Side-chain requirements of a minibinder against FliS

A binder to the flagellar secretion chaperone FliS, here from an unclassified Spirochaetota bacterium, faced a chemically mixed site. Its helices presented aliphatic and aromatic side chains among lysines and acidic residues, so a partner had to cover nonpolar surface without stranding charged groups away from water.

The target sequence was: MDKENILHYRETQIKTASKGKLIVILYDGLLRFLDIALENIPKKKYDVVNNNIIKAQDIITELIMSLNMDAGDISQKLFSIYTFFNKMLIEGNMKKDPKPIIFVRKMAAELRDAWNQIANKGGTPDIEDMKKDGGIDVAG

The starting design, a helical minibinder of 66 residues, was: MLTEEEVLLKLAEAYFKTFKKIKDFAEEYGSDDEEIKEIAKEVSENMVALALLYAKYYNKYKKEQQ

The two are predicted to dock like this:
Amino acid sequence: MDKENILHYRETQIKTASKGKLIVILYDGLLRFLDIALENIPKKKYDVVNNNIIKAQDIITELIMSLNMDAGDISQKLFSIYTFFNKMLIEGNMKKDPKPIIFVRKMAAELRDAWNQIANKGGTPDIEDMKKDGGIDVAG
Amino acid sequence: MLTEEEVLLKLAEAYFKTFKKIKDFAEEYGSDDEEIKEIAKEVSENMVALALLYAKYYNKYKKEQQ
């Protein structure tokens, strides 16, 4: 039996079914570290803030590594989002400014919800909800 | 059960919204940091490409339902 062919087949199936659950777990960890950092900025516990931002950046690195850069154009485009998140976390941690950290947390929560819907097959498309939440930008 | 195309459509939609919000935040946060400006420019360029990809998968998805 050709082990290499079986591994590629299993990787495709595992990638579709279980990757979403792994991504959600990573996002949940990211949100936890960001929340701890945000709670501790006004307390001026900056060692705690720094440690948890570093952990959040480690999770973003795992999300980058989970992208299959060879598999498609969308994976390559997603790299820029995670790079922006890392830069914003660096800025927020360096300045002890919660604004860019809050932004990253908000985006991570929205992306986590999208991946959770994929992992659980539980959602209808959000197109109608996008109209309700501020409309779809049709200027494209 | 979601097909691969339906998964890609949902992801493209979510990430397109994220690109748009990143563009808006980078403009409002207004940093003089040249690295932030350069990353935000890259994000903006990717937003156009992602919108085209989203349109491609949306057309495939609609076609298969009909």
């Amino acid at each position: 039996m050709d082990k290499e062919n079986i591994l590629h087949y299993r990787e495709t199936q595992i990638k579709t079914a279980s990757k979403g659950k792994l991504i959600v777990i990573l996002y949940d960890g990211l949100l936890r570290f960001l929340d701890i950092a945000l709670e501790n900025i006004p307390k001026k516990k900056y060692d705690v803030v720094n440690n948890n931002i570093i952990k959040a950046q480690d999770i973003i690195t795992e999300l980058i590594m989970s992208l299959n850069m060879d598999a498609g154009d969308i994976s390559q485009k997603l790299f820029s989002i995670y790079t922006f998140f890392n830069k914003m976390l660096i800025e927020g941690n360096m300045k002890k400014d919660p604004k860019p950290i809050i932004f990253v947390r908000k985006m991570a929560a929205e992306l986590r919800d999208a991946w959770n819907q994929i992992a659980n097959k539980g959602g209808t498309p959000d197109i109608e909800d996008m109209k309700k939440d501020g409309g779809i930008d049709v200027a494209g | 059960m979601l097909t691969e195309e339906e998964v890609l459509l949902k992801l493209a939609e979510a990430y397109f919204k994220t690109f748009k919000k990143i563009k808006d935040f980078a403009e409002e946060y207004g940093s003089d940091d040249e690295e932030i400006k350069e990353i935000a420019k890259e994000v903006s360029e990717n937003m156009v490409a992602l919108a085209l990809l989203y349109a491609k998968y949306y057309n495939k998805y609609k076609k298969e339902q009909q």

Nothing was measured at the bench, and all structures and outcomes came from a predictive model. Each candidate was compared with the best design up to that point, called the parent sequence. All substitutions were in the binder, and every residue cited with a number above 66 belongs to FliS.

The first candidate, Val43 to Tyr, scored below the starting design. Valine had only grazed target Ser80 and Phe84, whereas tyrosine lay against both and hydrogen-bonded to the Ser80 backbone. Binder Asn46, however, lost its own bond to Ser80, which may have outweighed the gain.

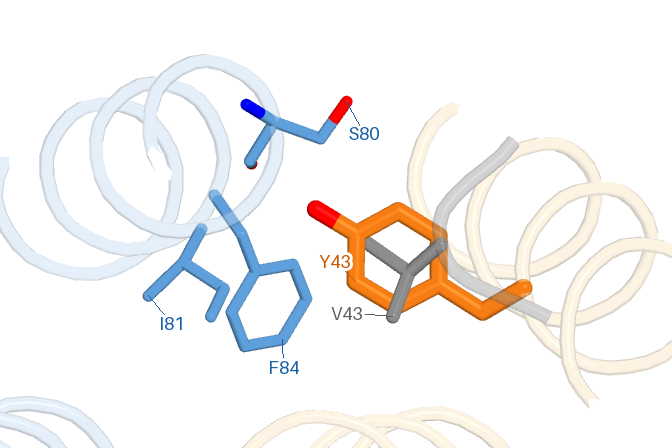
Val43 to Tyr near target Ser80 and Phe84, with the old side chain gray, the new one orange and target residues blue. Only one of the repeated predictions is pictured each time, with dashes for its possible hydrogen bonds; a bond that most other predictions lack is treated as absent in the text.

Val7 to Ala with Lys10 to Ile improved predicted binding. Alanine kept the contact with target Ile118, position 10 moved from Ile118 to Ala114, and binder Leu2 reached Ile118. Isoleucine plausibly suited this nonpolar patch better than lysine, although neither substitution was tested alone. Both were carried forward.

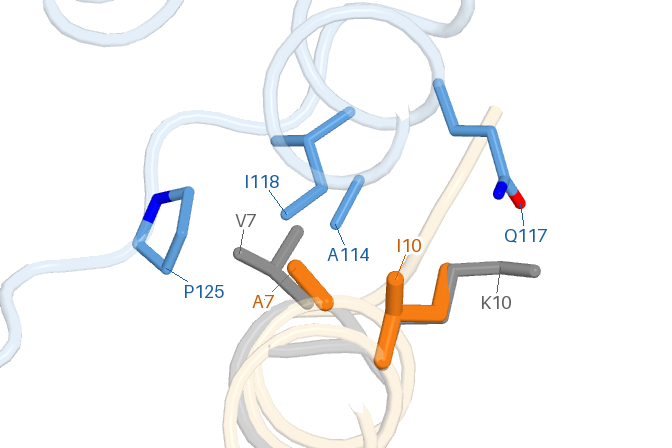
Val7 to Ala and Lys10 to Ile, overlaid beside target Ala114 and Ile118.

Glu35 to Lys with Asn46 to His was expected to hurt. Histidine preserved the hydrogen bond to target Ser80 but left Lys77, while the charge reversal removed a salt bridge to target Lys87. Either loss could have contributed.

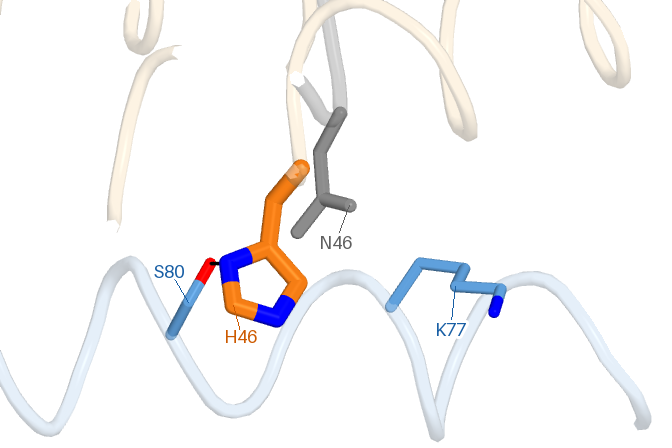
Asn46 to His beside target Lys77 and Ser80.

Leu52 to Phe with Asn59 to Lys left predicted binding essentially unchanged. Neither position made a lasting contact with FliS before or after, and the parent sequence was retained.

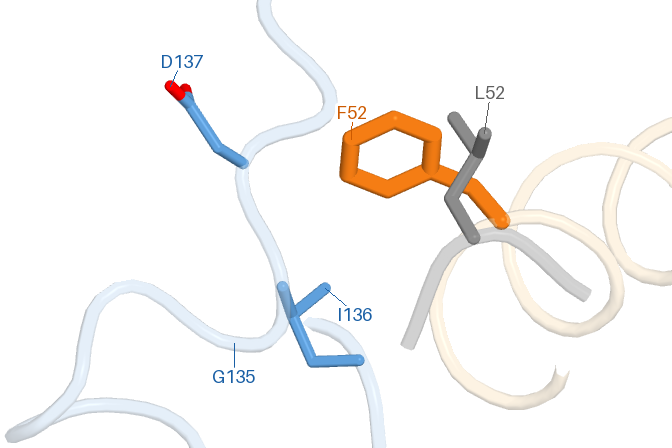
Leu52 to Phe, with target Gly135, Ile136 and Asp137.

A candidate combining Ala26 to Pro, Tyr29 to Phe and Leu53 to Ala scored far below the parent sequence. The original residues had touched target Phe84, Pro100 and Ile74, respectively, but the variant could not be placed reliably. Proline may have distorted the first helix, and phenylalanine lacked the hydroxyl for Tyr29's hydrogen bond to target Asp97.

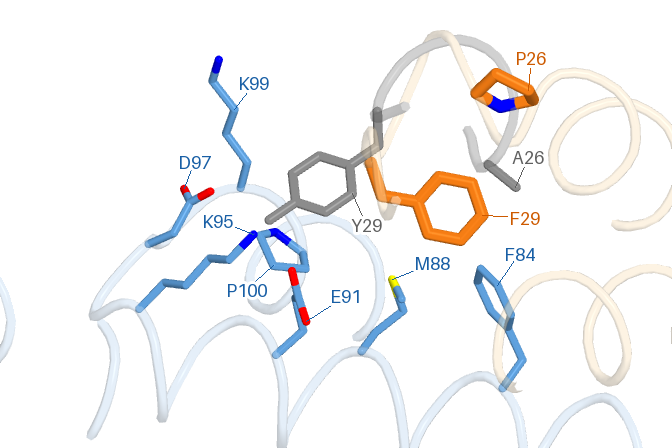
Ala26 to Pro and Tyr29 to Phe, overlaid near target Phe84, Asp97 and Pro100.

Ile22 to Leu sharply reduced predicted binding. Isoleucine had fitted among target Ile81, Phe84 and Phe103, whereas leucine reached only the two rings, and binder Ile39 also lost target Thr83. Since the isomers differ in branching rather than size, this pocket appeared to select for shape.

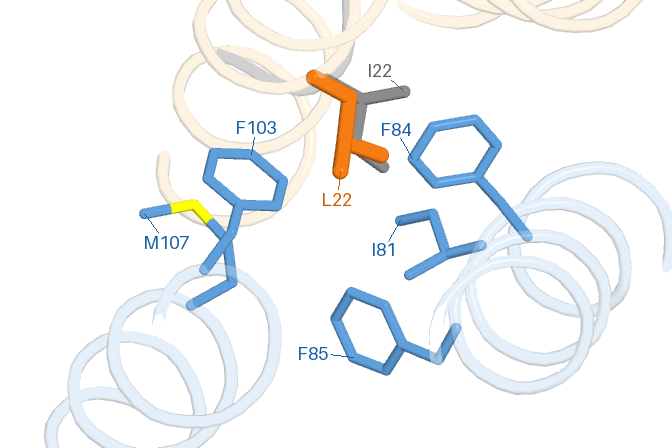
Ile22 to Leu among target Ile81, Phe84 and Phe103.

With Phe19 to Trp, Tyr29 to Ala and Ile36 to Val, the binder was much less likely to bind, by the model. Phe19 had rested on target Ile81, Tyr29 had bonded to Asp97, and Ile36 had met Lys87, Met88 and Glu91. No dependable arrangement emerged for the variant, so its contacts could not identify the cause.

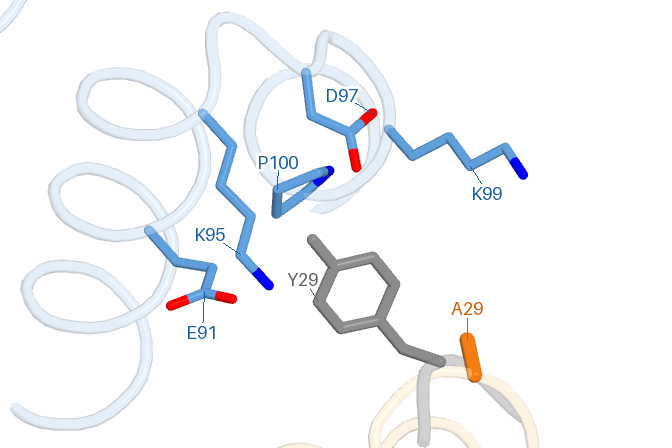
Tyr29 to Ala, overlaid near target Glu91, Asp97 and Pro100.

Together, Asn46 to Phe, Ala49 to Tyr and Leu53 to Met scored below the parent sequence. Phenylalanine stayed against target Lys77 but could not hydrogen-bond to Ser80, tyrosine lost alanine's contact with Lys77, and methionine still met Ile74. Large rings may have been a poor match for this polar edge.

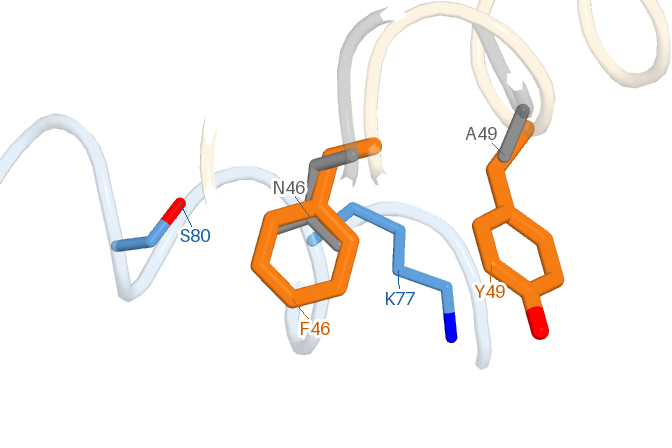
Asn46 to Phe and Ala49 to Tyr beside target Lys77 and Ser80.

Ile39 to Ser scored about level with the parent sequence and was not adopted. Serine kept target Lys87 but gave up Thr83 and Phe84, and binder Glu35 lost its salt bridge. New contacts, including binder Val43 with Phe84, perhaps compensated.

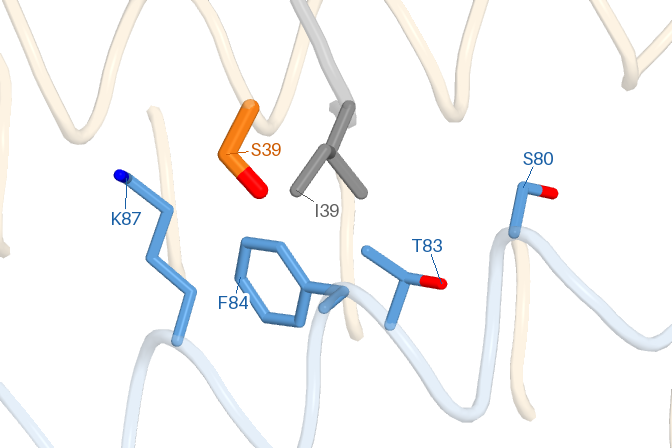
Ile39 to Ser near target Thr83, Phe84 and Lys87.

The combination of Leu2 to Met, Thr18 to Val and Phe19 to His was expected to help, and all three entered the parent sequence. Each position kept its partners, while binder Lys21 gained packing against target Glu110. Valine, with a methyl in place of threonine's hydroxyl, may have better matched target Ile81, Met107 and Leu111, but its share of the gain was not isolated.

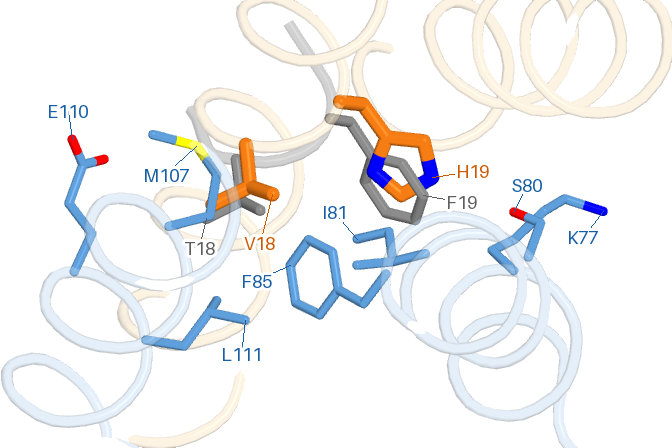
Thr18 to Val and Phe19 to His near target Ile81, Met107 and Leu111.

After Phe25 to Met, predicted binding was greatly reduced. The ring had lain among target Met88, Lys99, Pro100 and Phe103, and without it the binder's placement became uncertain. A flexible chain presumably could not replace that broad, rigid face.

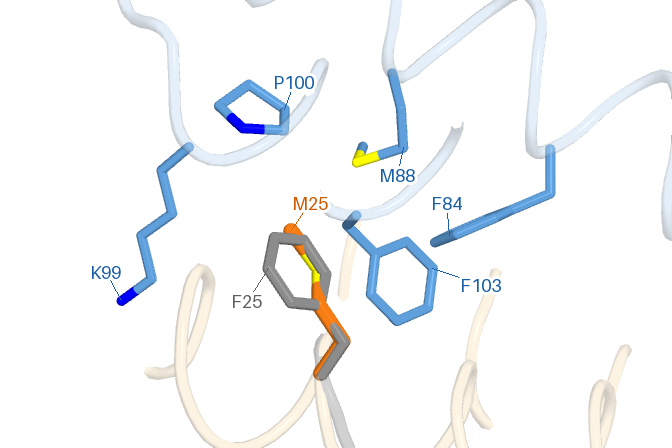
Phe25 to Met among target Met88, Pro100 and Phe103.

Ala14 to Val scored above the parent sequence and was kept. Alanine had scarcely reached target Leu111 and Ala114, whereas valine nestled against both and against Glu110. Filling this space apparently outweighed losses nearby, including the hydrogen bond from binder Tyr15 to target Tyr82.

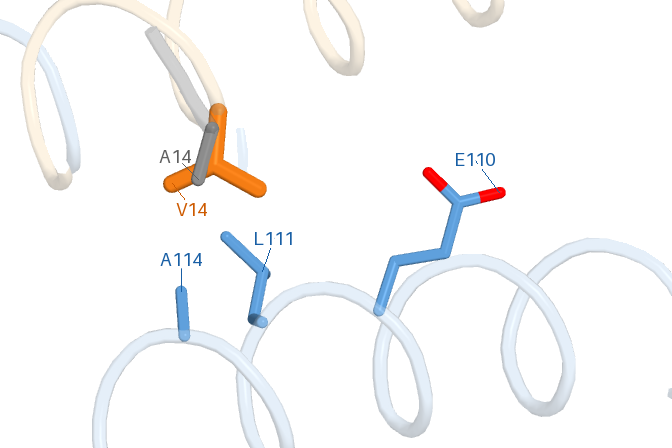
Ala14 to Val beside target Glu110, Leu111 and Ala114.

Glu4 to Lys, His19 to Phe and Ile39 to Glu were jointly expected to hurt severely. The binder shifted, and position 19 lost hydrogen bonds to target Ser80 and the Lys77 backbone. Glu39 set a charge against target Phe84, possibly at a further cost, while position 4 stayed clear of the interface.

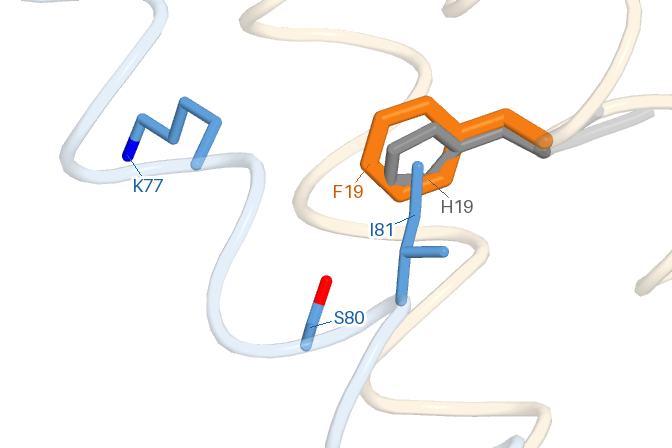
His19 to Phe near target Lys77, Ser80 and Ile81.

Tyr15 to Ala made little difference to predicted binding, and tyrosine was retained. It had touched target Ile74, Leu78 and Leu111 and hydrogen-bonded to Trp115, whereas alanine merely brushed Ile81. The contacts did not explain this tolerance.

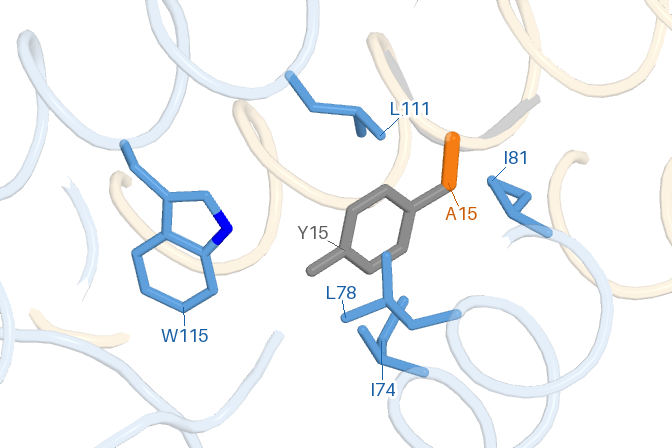
Tyr15 to Ala among target Ile74, Leu78, Leu111 and Trp115.

Ala26 to Lys with Tyr29 to Trp made binding far less likely, by the model. Ala26 had sat against target Phe84, and Tyr29 had touched Met88 and Pro100 while bonding to Asp97. Both replacements were larger, suggesting crowding, but the modelled complex was too uncertain to confirm it.

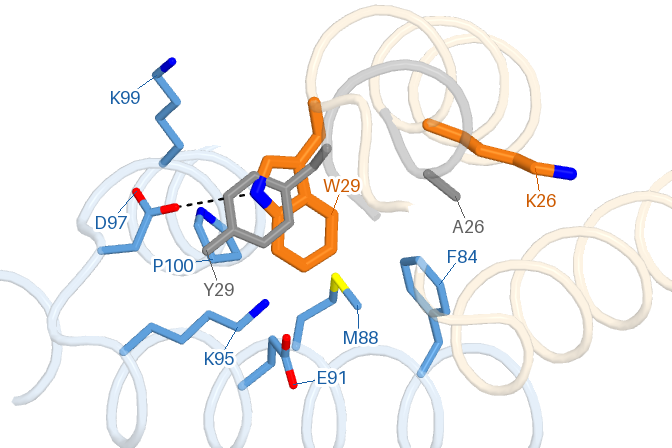
Ala26 to Lys and Tyr29 to Trp near target Phe84, Asp97 and Pro100.

Glu4 to Lys with His19 to Phe reduced predicted binding. Lys4 gained a salt bridge to target Asp129, while phenylalanine kept contact with Lys77 and Ile81 but lost histidine's hydrogen bonds, the likelier cause. The decline was smaller than when Ile39 to Glu accompanied this pair, implying that glutamate had added its own penalty.

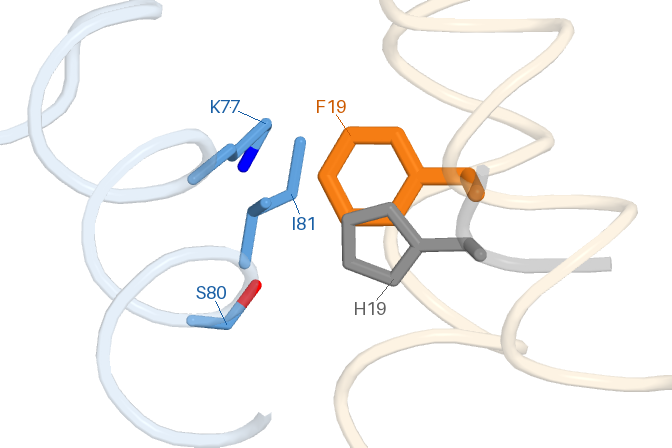
His19 to Phe alongside target Lys77, Ser80 and Ile81.

The candidate carrying Phe25 to Tyr and Ile39 to Leu scored far below the parent sequence. Tyrosine held target Phe84 and Phe103 but lost Met88 and Pro100, and leucine lost Thr83. The hydroxyl may have fitted poorly in the nonpolar pocket, though the two effects were not separated.

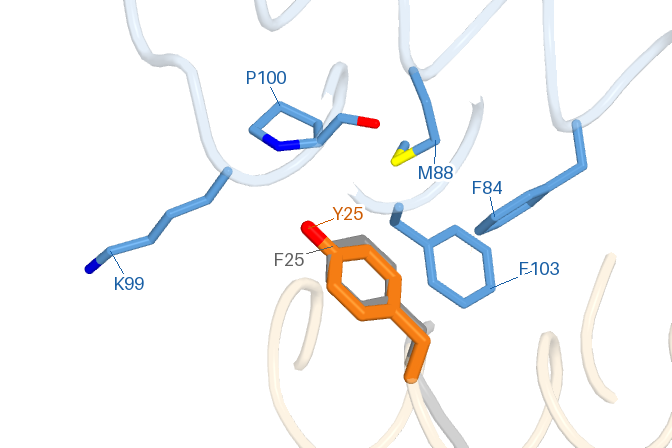
Phe25 to Tyr among target Phe84, Met88, Pro100 and Phe103.

Leu50 to Ala was expected to hurt. Alanine no longer reached target Lys77, and binder His19 lost its bond to that residue's backbone, suggesting that leucine had helped to brace this edge.

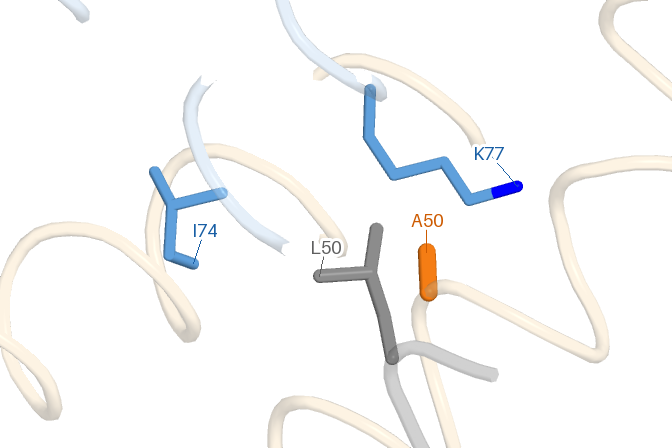
Leu50 to Ala near target Ile74 and Lys77.

The best design overall carried Leu2 to Met, Val7 to Ala, Lys10 to Ile, Ala14 to Val, Thr18 to Val and Phe19 to His. It scored far above the starting design, and its interface was predicted with confidence.

Its sequence was: MMTEEEALLILAEVYFKVHKKIKDFAEEYGSDDEEIKEIAKEVSENMVALALLYAKYYNKYKKEQQ

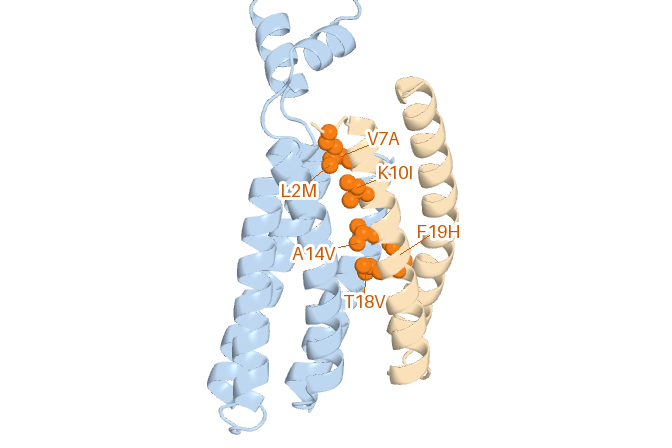
The final complex, with FliS pale blue, the binder pale orange and the substituted side chains as orange spheres.

The predictions favored a closely fitted nonpolar face on the binder's first helix. Its most sensitive single positions were the beta-branched Ile22 and the aromatic Phe25, both against target Phe84 and Phe103. Valine at 14 was preferred beside target Leu111 and Ala114, and nonpolar residues at 10 and 18 belonged to favorable combinations. At the margins, the model favored hydrogen-bonding His19 and Asn46 near target Ser80, with Leu50 against Lys77. A small residue at 26 and tyrosine at 29 also seemed worth keeping, although these, like 19 and 46, were varied only in combination.

Binder Tyr15 could be shortened, and Ile39 replaced by serine, at little predicted cost. The changes to avoid, by the model, were altered branching at 22, departures from phenylalanine at 25, proline or bulk at 26, glutamate at 39, and large rings where the second helix met target Ser80.